User: A cysteine sits exposed on a helix of my target, a Cullin neddylation domain-containing protein from Kingdonia uniflora, and a nanobody is modelled over it.

Target, possibly a single domain: MDFFEFNSKFTHTRTELKTPLLLTEEERWDKKTRIFEFINQNKTSEIDAMIIKVMKNHKVLAHQQLAKCVIELSKTFQPDEETIKKRIESLIEHRYMRRDELNDRKYWYVP

Starting nanobody: EVQLVESGGGVVQPGGSLRLSCVASRIISRIGIMAWYRQTPGNQRDWLATILSDGDAFYADSVKGRFTVSRDNAKNTVYLQMNSLRPEDTALYYCRDPINDYWGQGTLVTVSS

Backbone model:
Amino acid sequence: MDFFEFNSKFTHTRTELKTPLLLTEEERWDKKTRIFEFINQNKTSEIDAMIIKVMKNHKVLAHQQLAKCVIELSKTFQPDEETIKKRIESLIEHRYMRRDELNDRKYWYVP
Amino acid sequence: EVQLVESGGGVVQPGGSLRLSCVASRIISRIGIMAWYRQTPGNQRDWLATILSDGDAFYADSVKGRFTVSRDNAKNTVYLQMNSLRPEDTALYYCRDPINDYWGQGTLVTVSS
């Protein structure tokens, strides 16, 4: 019998016996949730950037004109109209754009 | 190399007309949304008109009613018909492909007596 089993010293020298790949089910669910949130935030950021680009270039646009431009600029996915509407509302709330005083379906770029 | 080529610029009297063309390279297999801009010396480029792939178009207030943008998808070409030209329309005119971020080299329009 070769007696190298007393390599417990190797085990003890490694002060962090970490098996970070062994996740609990709660940890796996949390990680999936964070990845999903990251992907959704990236899509939101892309839509916001396209809206700002279009509004900066045109200064003033009606809703349908803006939405059509954003859809045609999207190379990788086709945002639906409800998603574009939500992003427009968010950009208005954060003062990147404003509604026209007479026509609430017309927007102005805010520098 | 060169993906957009404008043409049709020249010298014209006030009240006159010009038609500009913008031809996209065959490497751009089908043009989508396209736009026209102009630039005077010392100023930034001003947006004039946008035309969507379905032919729907919209214009800056400064040119509305005088300029008309159109497209011929079979020729990968957009046009800018400029009527009732004024001295303040003197500028270098560019077409743009905003999807691919291409600009043409520009075509000069001079409106003078």

What surrounds that cysteine?

Reply: Target C69 lies in a mostly helical site, with Q64, Q65, K68, E72 and L73 nearby, along with K53, N57, H58, strand residue L61 and loop residue K75. Numbering runs sequentially along each chain, not by an antibody scheme. All structures and binding effects here are computed predictions, not experimental results.

User: The nanobody's T50, in CDR2, hydrogen-bonds to target H58. What does T50K do?

Reply: The modelled interface deteriorates sharply, and no reliable pose emerges. A long, charged lysine probably cannot fit where the small threonine meets the histidine. The starting sequence remains the working design.

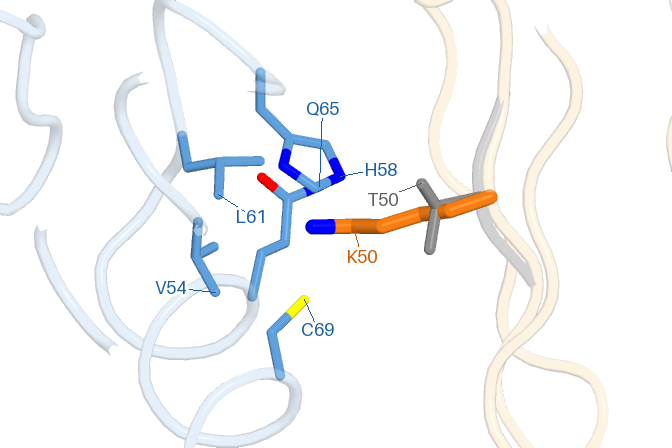
T50K, with the variant laid onto the earlier pose near target H58, L61 and C69, shows the old side chain in gray, the new in orange and target residues in blue. Each close-up shows one of several predicted models, with close polar atoms joined by dashes; the text goes by what most predictions agree on, which may be fewer bonds.

User: D101 in CDR3 forms a salt bridge with target K53. What about D101G?

Reply: Predicted binding is essentially unchanged, and the substitution is not kept. Glycine makes no lasting contact, and the backbone hydrogen bond from binder P98 to K53 also goes. The salt bridge seems to add little, perhaps because water competes for both charges.

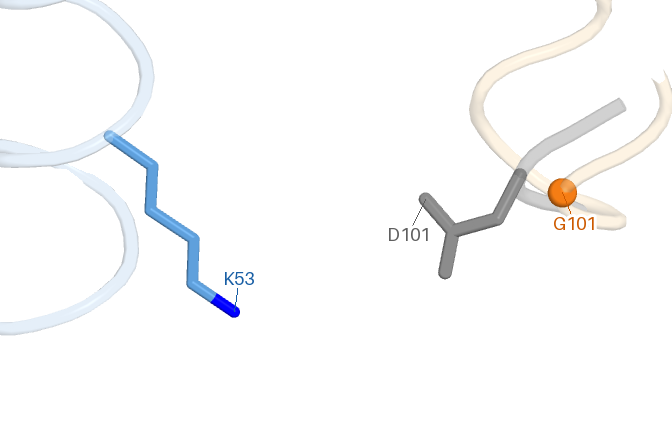
D101G is shown with target K53.

User: P98, also in CDR3, rests against target L73 besides making that bond to K53. How does P98L fare?

Reply: It is a much better predicted binder and becomes the working design. L98 keeps the backbone bond and lies against target N57, whose backbone gains a hydrogen bond from the nanobody's framework Y37. Binder R96 no longer sits near the like charge of K53, though binder I33 loses a backbone bond to target E72. Replacing the rigid proline may let the loop settle more comfortably.

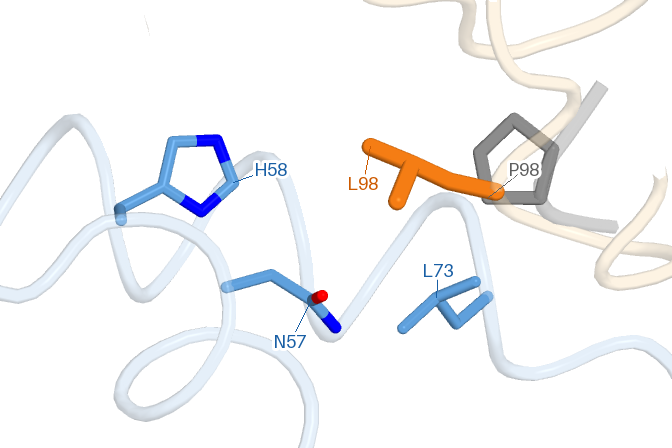
P98L is shown with target N57, H58 and L73.

User: R96 in CDR3 now hydrogen-bonds to target N57. What happens with R96P?

Reply: The modelled interaction gets weaker, so R96 stays. Proline has no steady contact with the target, and the D101 bridge to K53 disappears, although binder I33 reaches target L73. Proline cannot donate a hydrogen bond and may also distort the base of the loop.

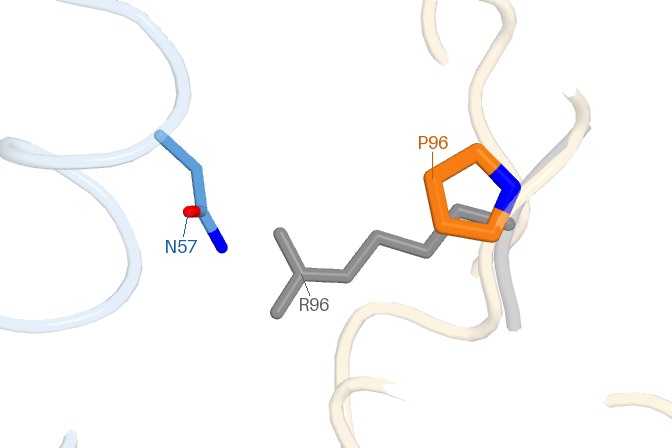
R96P is shown with target N57.

User: N100 in CDR3 has no persistent target contact. And N100W?

Reply: That variant is a poorer predicted binder and is dropped. The tryptophan only grazes target K75, so its large ring probably stays exposed with little to gain.

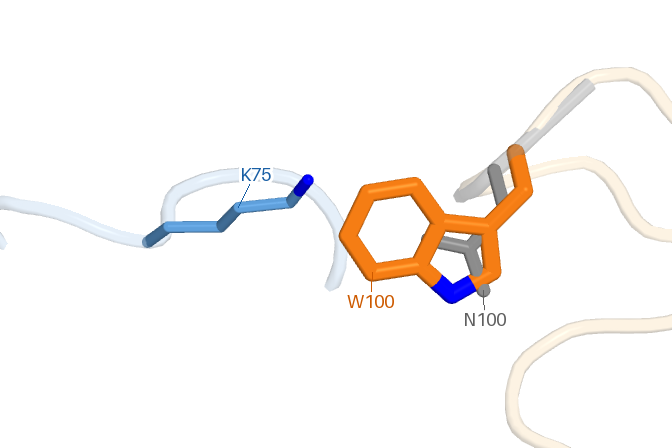
N100W is shown with target K75.

User: In CDR1, I33 lies against target C69 and E72. What comes of I33R?

Reply: The modelled interaction gets far weaker, with no dependable pose, and I33 is retained. Although arginine could in principle pair with E72, it likely puts too much length and charge where a compact hydrophobic group covers the cysteine.

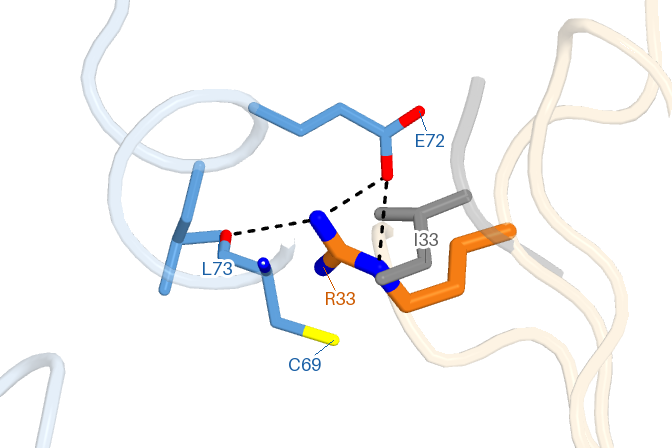
I33R is shown with target C69, E72 and L73.

User: F58 in CDR2 touches target Q65 and C69. How about F58S?

Reply: A large deterioration of the modelled interface rules it out. Serine touches only Q65, and a new contact between binder I33 and target L73 does not compensate. Removing the ring presumably leaves the surface around C69 poorly covered.

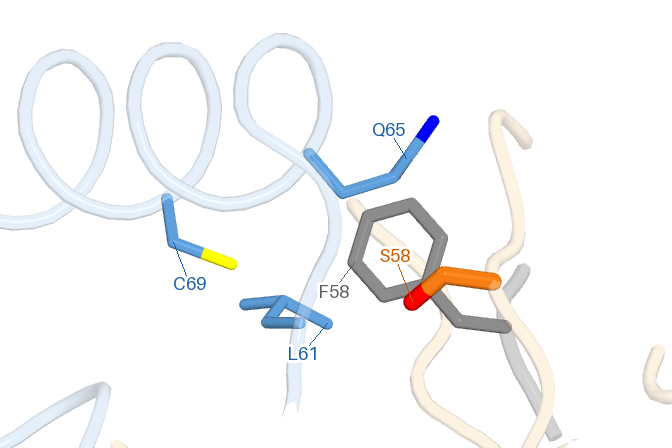
F58S is shown with target L61, Q65 and C69.

User: L52 in CDR2 sits against target K68 and E72. What does L52Q give?

Reply: It gives a much poorer predicted binder that has no trustworthy pose, so it is discarded. Leucine probably rests on the carbon stems of those charged residues, where glutamine's polar amide may be partly buried without a partner.

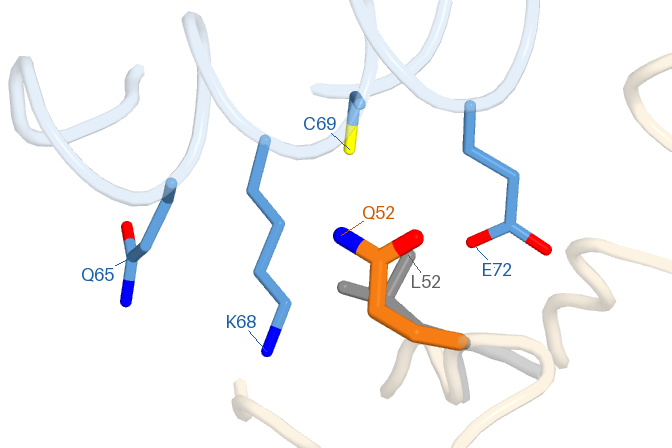
L52Q is shown with target Q65, K68, C69 and E72.

User: And L52T, replacing the same leucine against K68 and E72?

Reply: The modelled interaction holds about level, and the working design keeps leucine. Threonine touches both target residues. Binder D56 now leans on K68, while binder D54 comes near the like charge of E72 and L98 loses its contact with target N57. A short, branched side chain with a methyl group apparently suffices here.

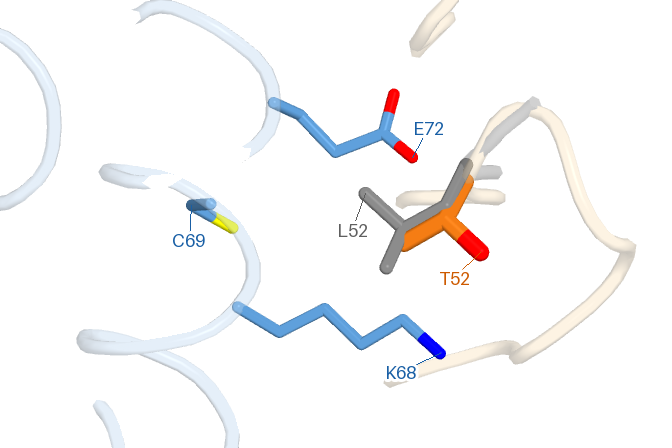
L52T is shown with target K68, C69 and E72.

User: Back at R96, with its hydrogen bond to target N57, what about R96K?

Reply: The modelled interface improves, and R96K joins P98L in the working design. Lysine keeps the bond, and binder Y37 now hydrogen-bonds to the N57 side chain as well as its backbone. The slimmer lysine may leave the tyrosine room to approach while still supplying the donor that proline lacks.

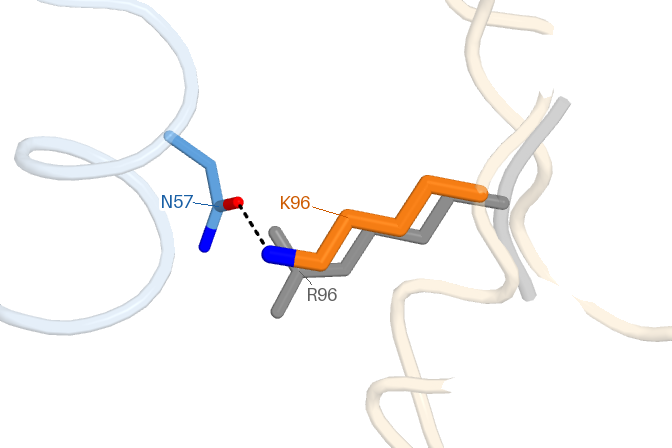
R96K is shown with target N57.

User: I99 in CDR3 touches target L73 and makes a backbone hydrogen bond to K53. Does I99L change anything?

Reply: It is about as good a predicted binder and is not adopted. Leucine makes the same contacts, which suggests that the branching of this hydrophobic side chain matters little.

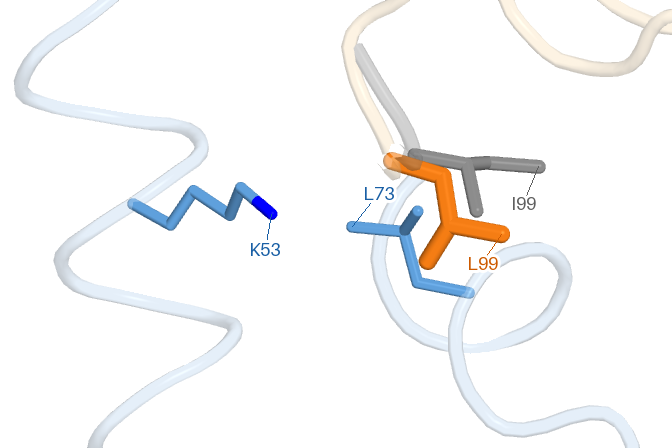
I99L is shown with target K53 and L73.

User: S53 in CDR2 hydrogen-bonds to target E72 through both backbone and side chain. What follows from S53H?

Reply: The modelled interaction weakens, so serine stays. Histidine retains only the backbone bond. Binder L52 gains contact with E72, but binder D54 also ends up near that like charge. The small hydroxyl seems better placed to meet the carboxylate than a bulky ring.

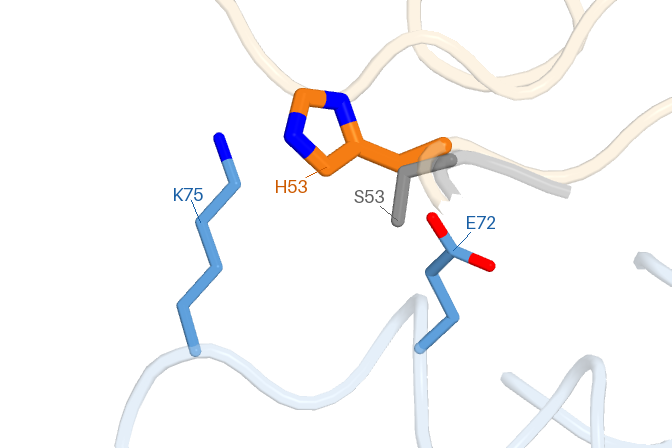
S53H is shown with target E72 and K75.

User: D56 in CDR2 has a salt bridge with target K68. How does D56Y turn out?

Reply: This is a better predicted binder, and D56Y is carried forward. Tyrosine lies along K68, and binder L52 gains contact with target E72. An aromatic ring can cover a lysine's carbon chain, which may be worth more than an exposed ion pair, especially with binder D54 still there to meet the charge.

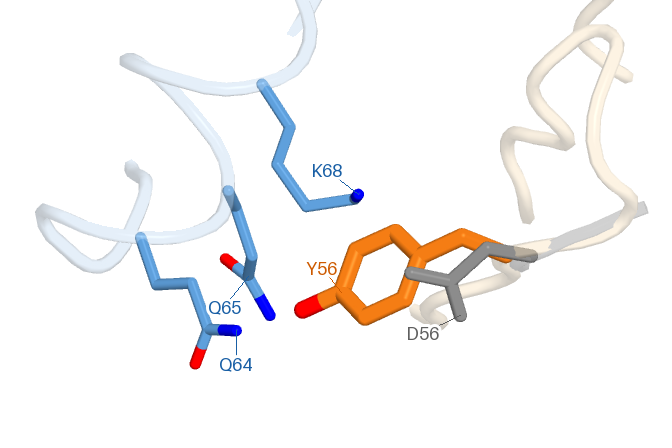
D56Y is shown with target Q64, Q65 and K68.

User: What about D101W, at the aspartate that pairs with target K53?

Reply: The modelled interface deteriorates, and D101 remains. Tryptophan touches target K53 and N57, but binder L98 and I99 both lose their backbone hydrogen bonds to K53. Since glycine is tolerated in the starting design, the likelier problem is bulk displacing the loop, more than the missing charge.

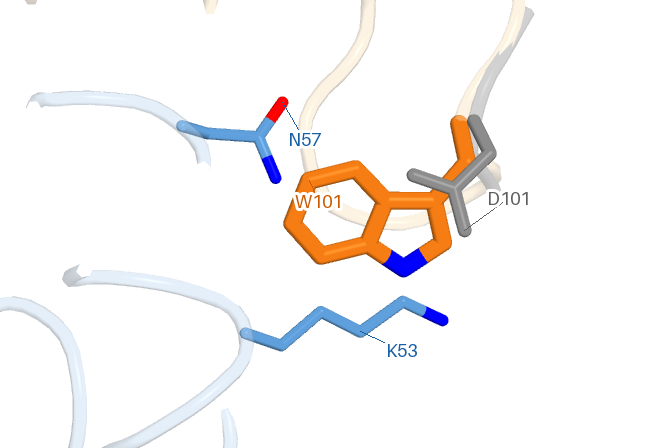
D101W is shown with target K53 and N57.

User: In the working design, F58 touches target H58, L61, Q65 and C69. What is the effect of F58L?

Reply: The modelled interaction becomes much weaker, so phenylalanine is kept. Leucine reaches only Q65, and binder I33 loses contact with target L73. Taken with the serine variant, this suggests that hydrophobicity alone is not enough and the patch needs the ring's breadth.

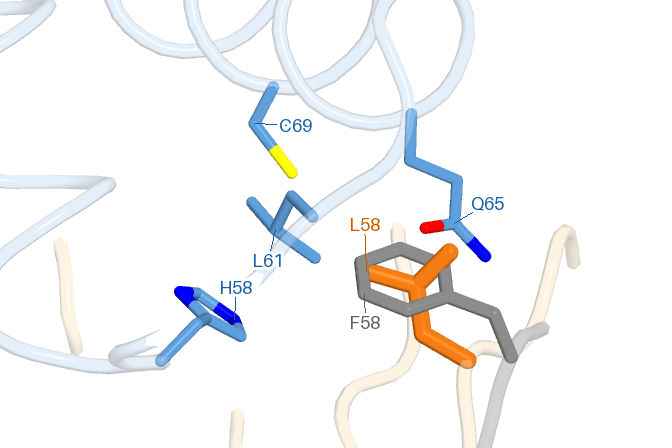
F58L is shown with target H58, L61, Q65 and C69.

User: D54 in CDR2 forms a salt bridge with target K68. And D54L?

Reply: The modelled interface neither improves nor deteriorates appreciably, and the working design stands. Leucine makes no stable target contact, so this bridge also appears dispensable.

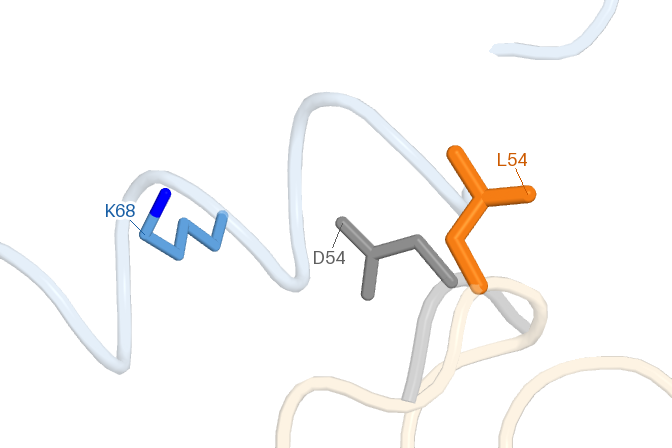
D54L is shown with target K68.

User: What does L52Y do to the leucine position against target K68 and E72?

Reply: The result is a poorer predicted binder, which is not kept, and its pose is different. Y52 hydrogen-bonds to target D48, R87 and S90 and touches target L91, H94 and Y96, all outside the original site. The ring may be too large for its former place, and these contacts are no evidence of a better fit there.

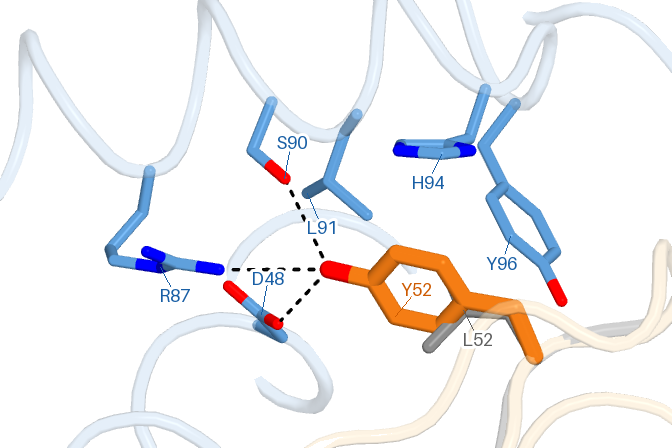
L52Y is shown with the old binder laid onto the new pose, near target D48, R87, S90, L91, H94 and Y96.

User: Which design comes out best overall?

Reply: D56Y/R96K/P98L is a far better predicted binder than the start, and its interface is modelled with confidence.

Final nanobody: EVQLVESGGGVVQPGGSLRLSCVASRIISRIGIMAWYRQTPGNQRDWLATILSDGYAFYADSVKGRFTVSRDNAKNTVYLQMNSLRPEDTALYYCKDLINDYWGQGTLVTVSS

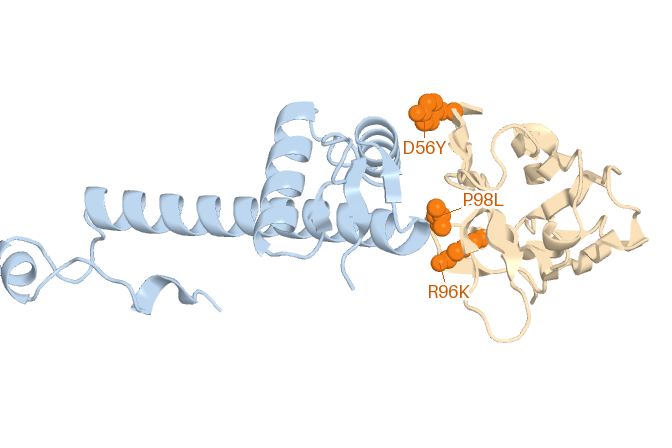
The whole final complex shows the target in pale blue, the binder in pale orange and the side chains that differ from the start as orange spheres.

User: So what does this target want from a binder?

Reply: The predictions favor close, uncharged cover around target C69. That means the binder's aromatic F58 spanning target H58, L61, Q65 and C69, a compact hydrophobic I33 over C69, E72 and L73, and leucine or threonine at binder position 52. Small hydroxyl side chains suit binder positions 50 and 53, which hydrogen-bond to target H58 and E72 respectively. Framework W47 also touches target H58, though no variant tests it.

In CDR3, they favor leucine at 98, lysine at 96 joining binder Y37 at target N57, and isoleucine or leucine at 99, with the loop's backbone bonded to target K53. Against target K68, tyrosine at binder position 56 is preferred to aspartate, and the salt bridges from D54 and D101 each look optional.

The predictions argue against long charged side chains at binder positions 33 and 50, glutamine or tyrosine at 52, histidine at 53, smaller replacements for F58, proline at 96, and tryptophan at 100 or 101.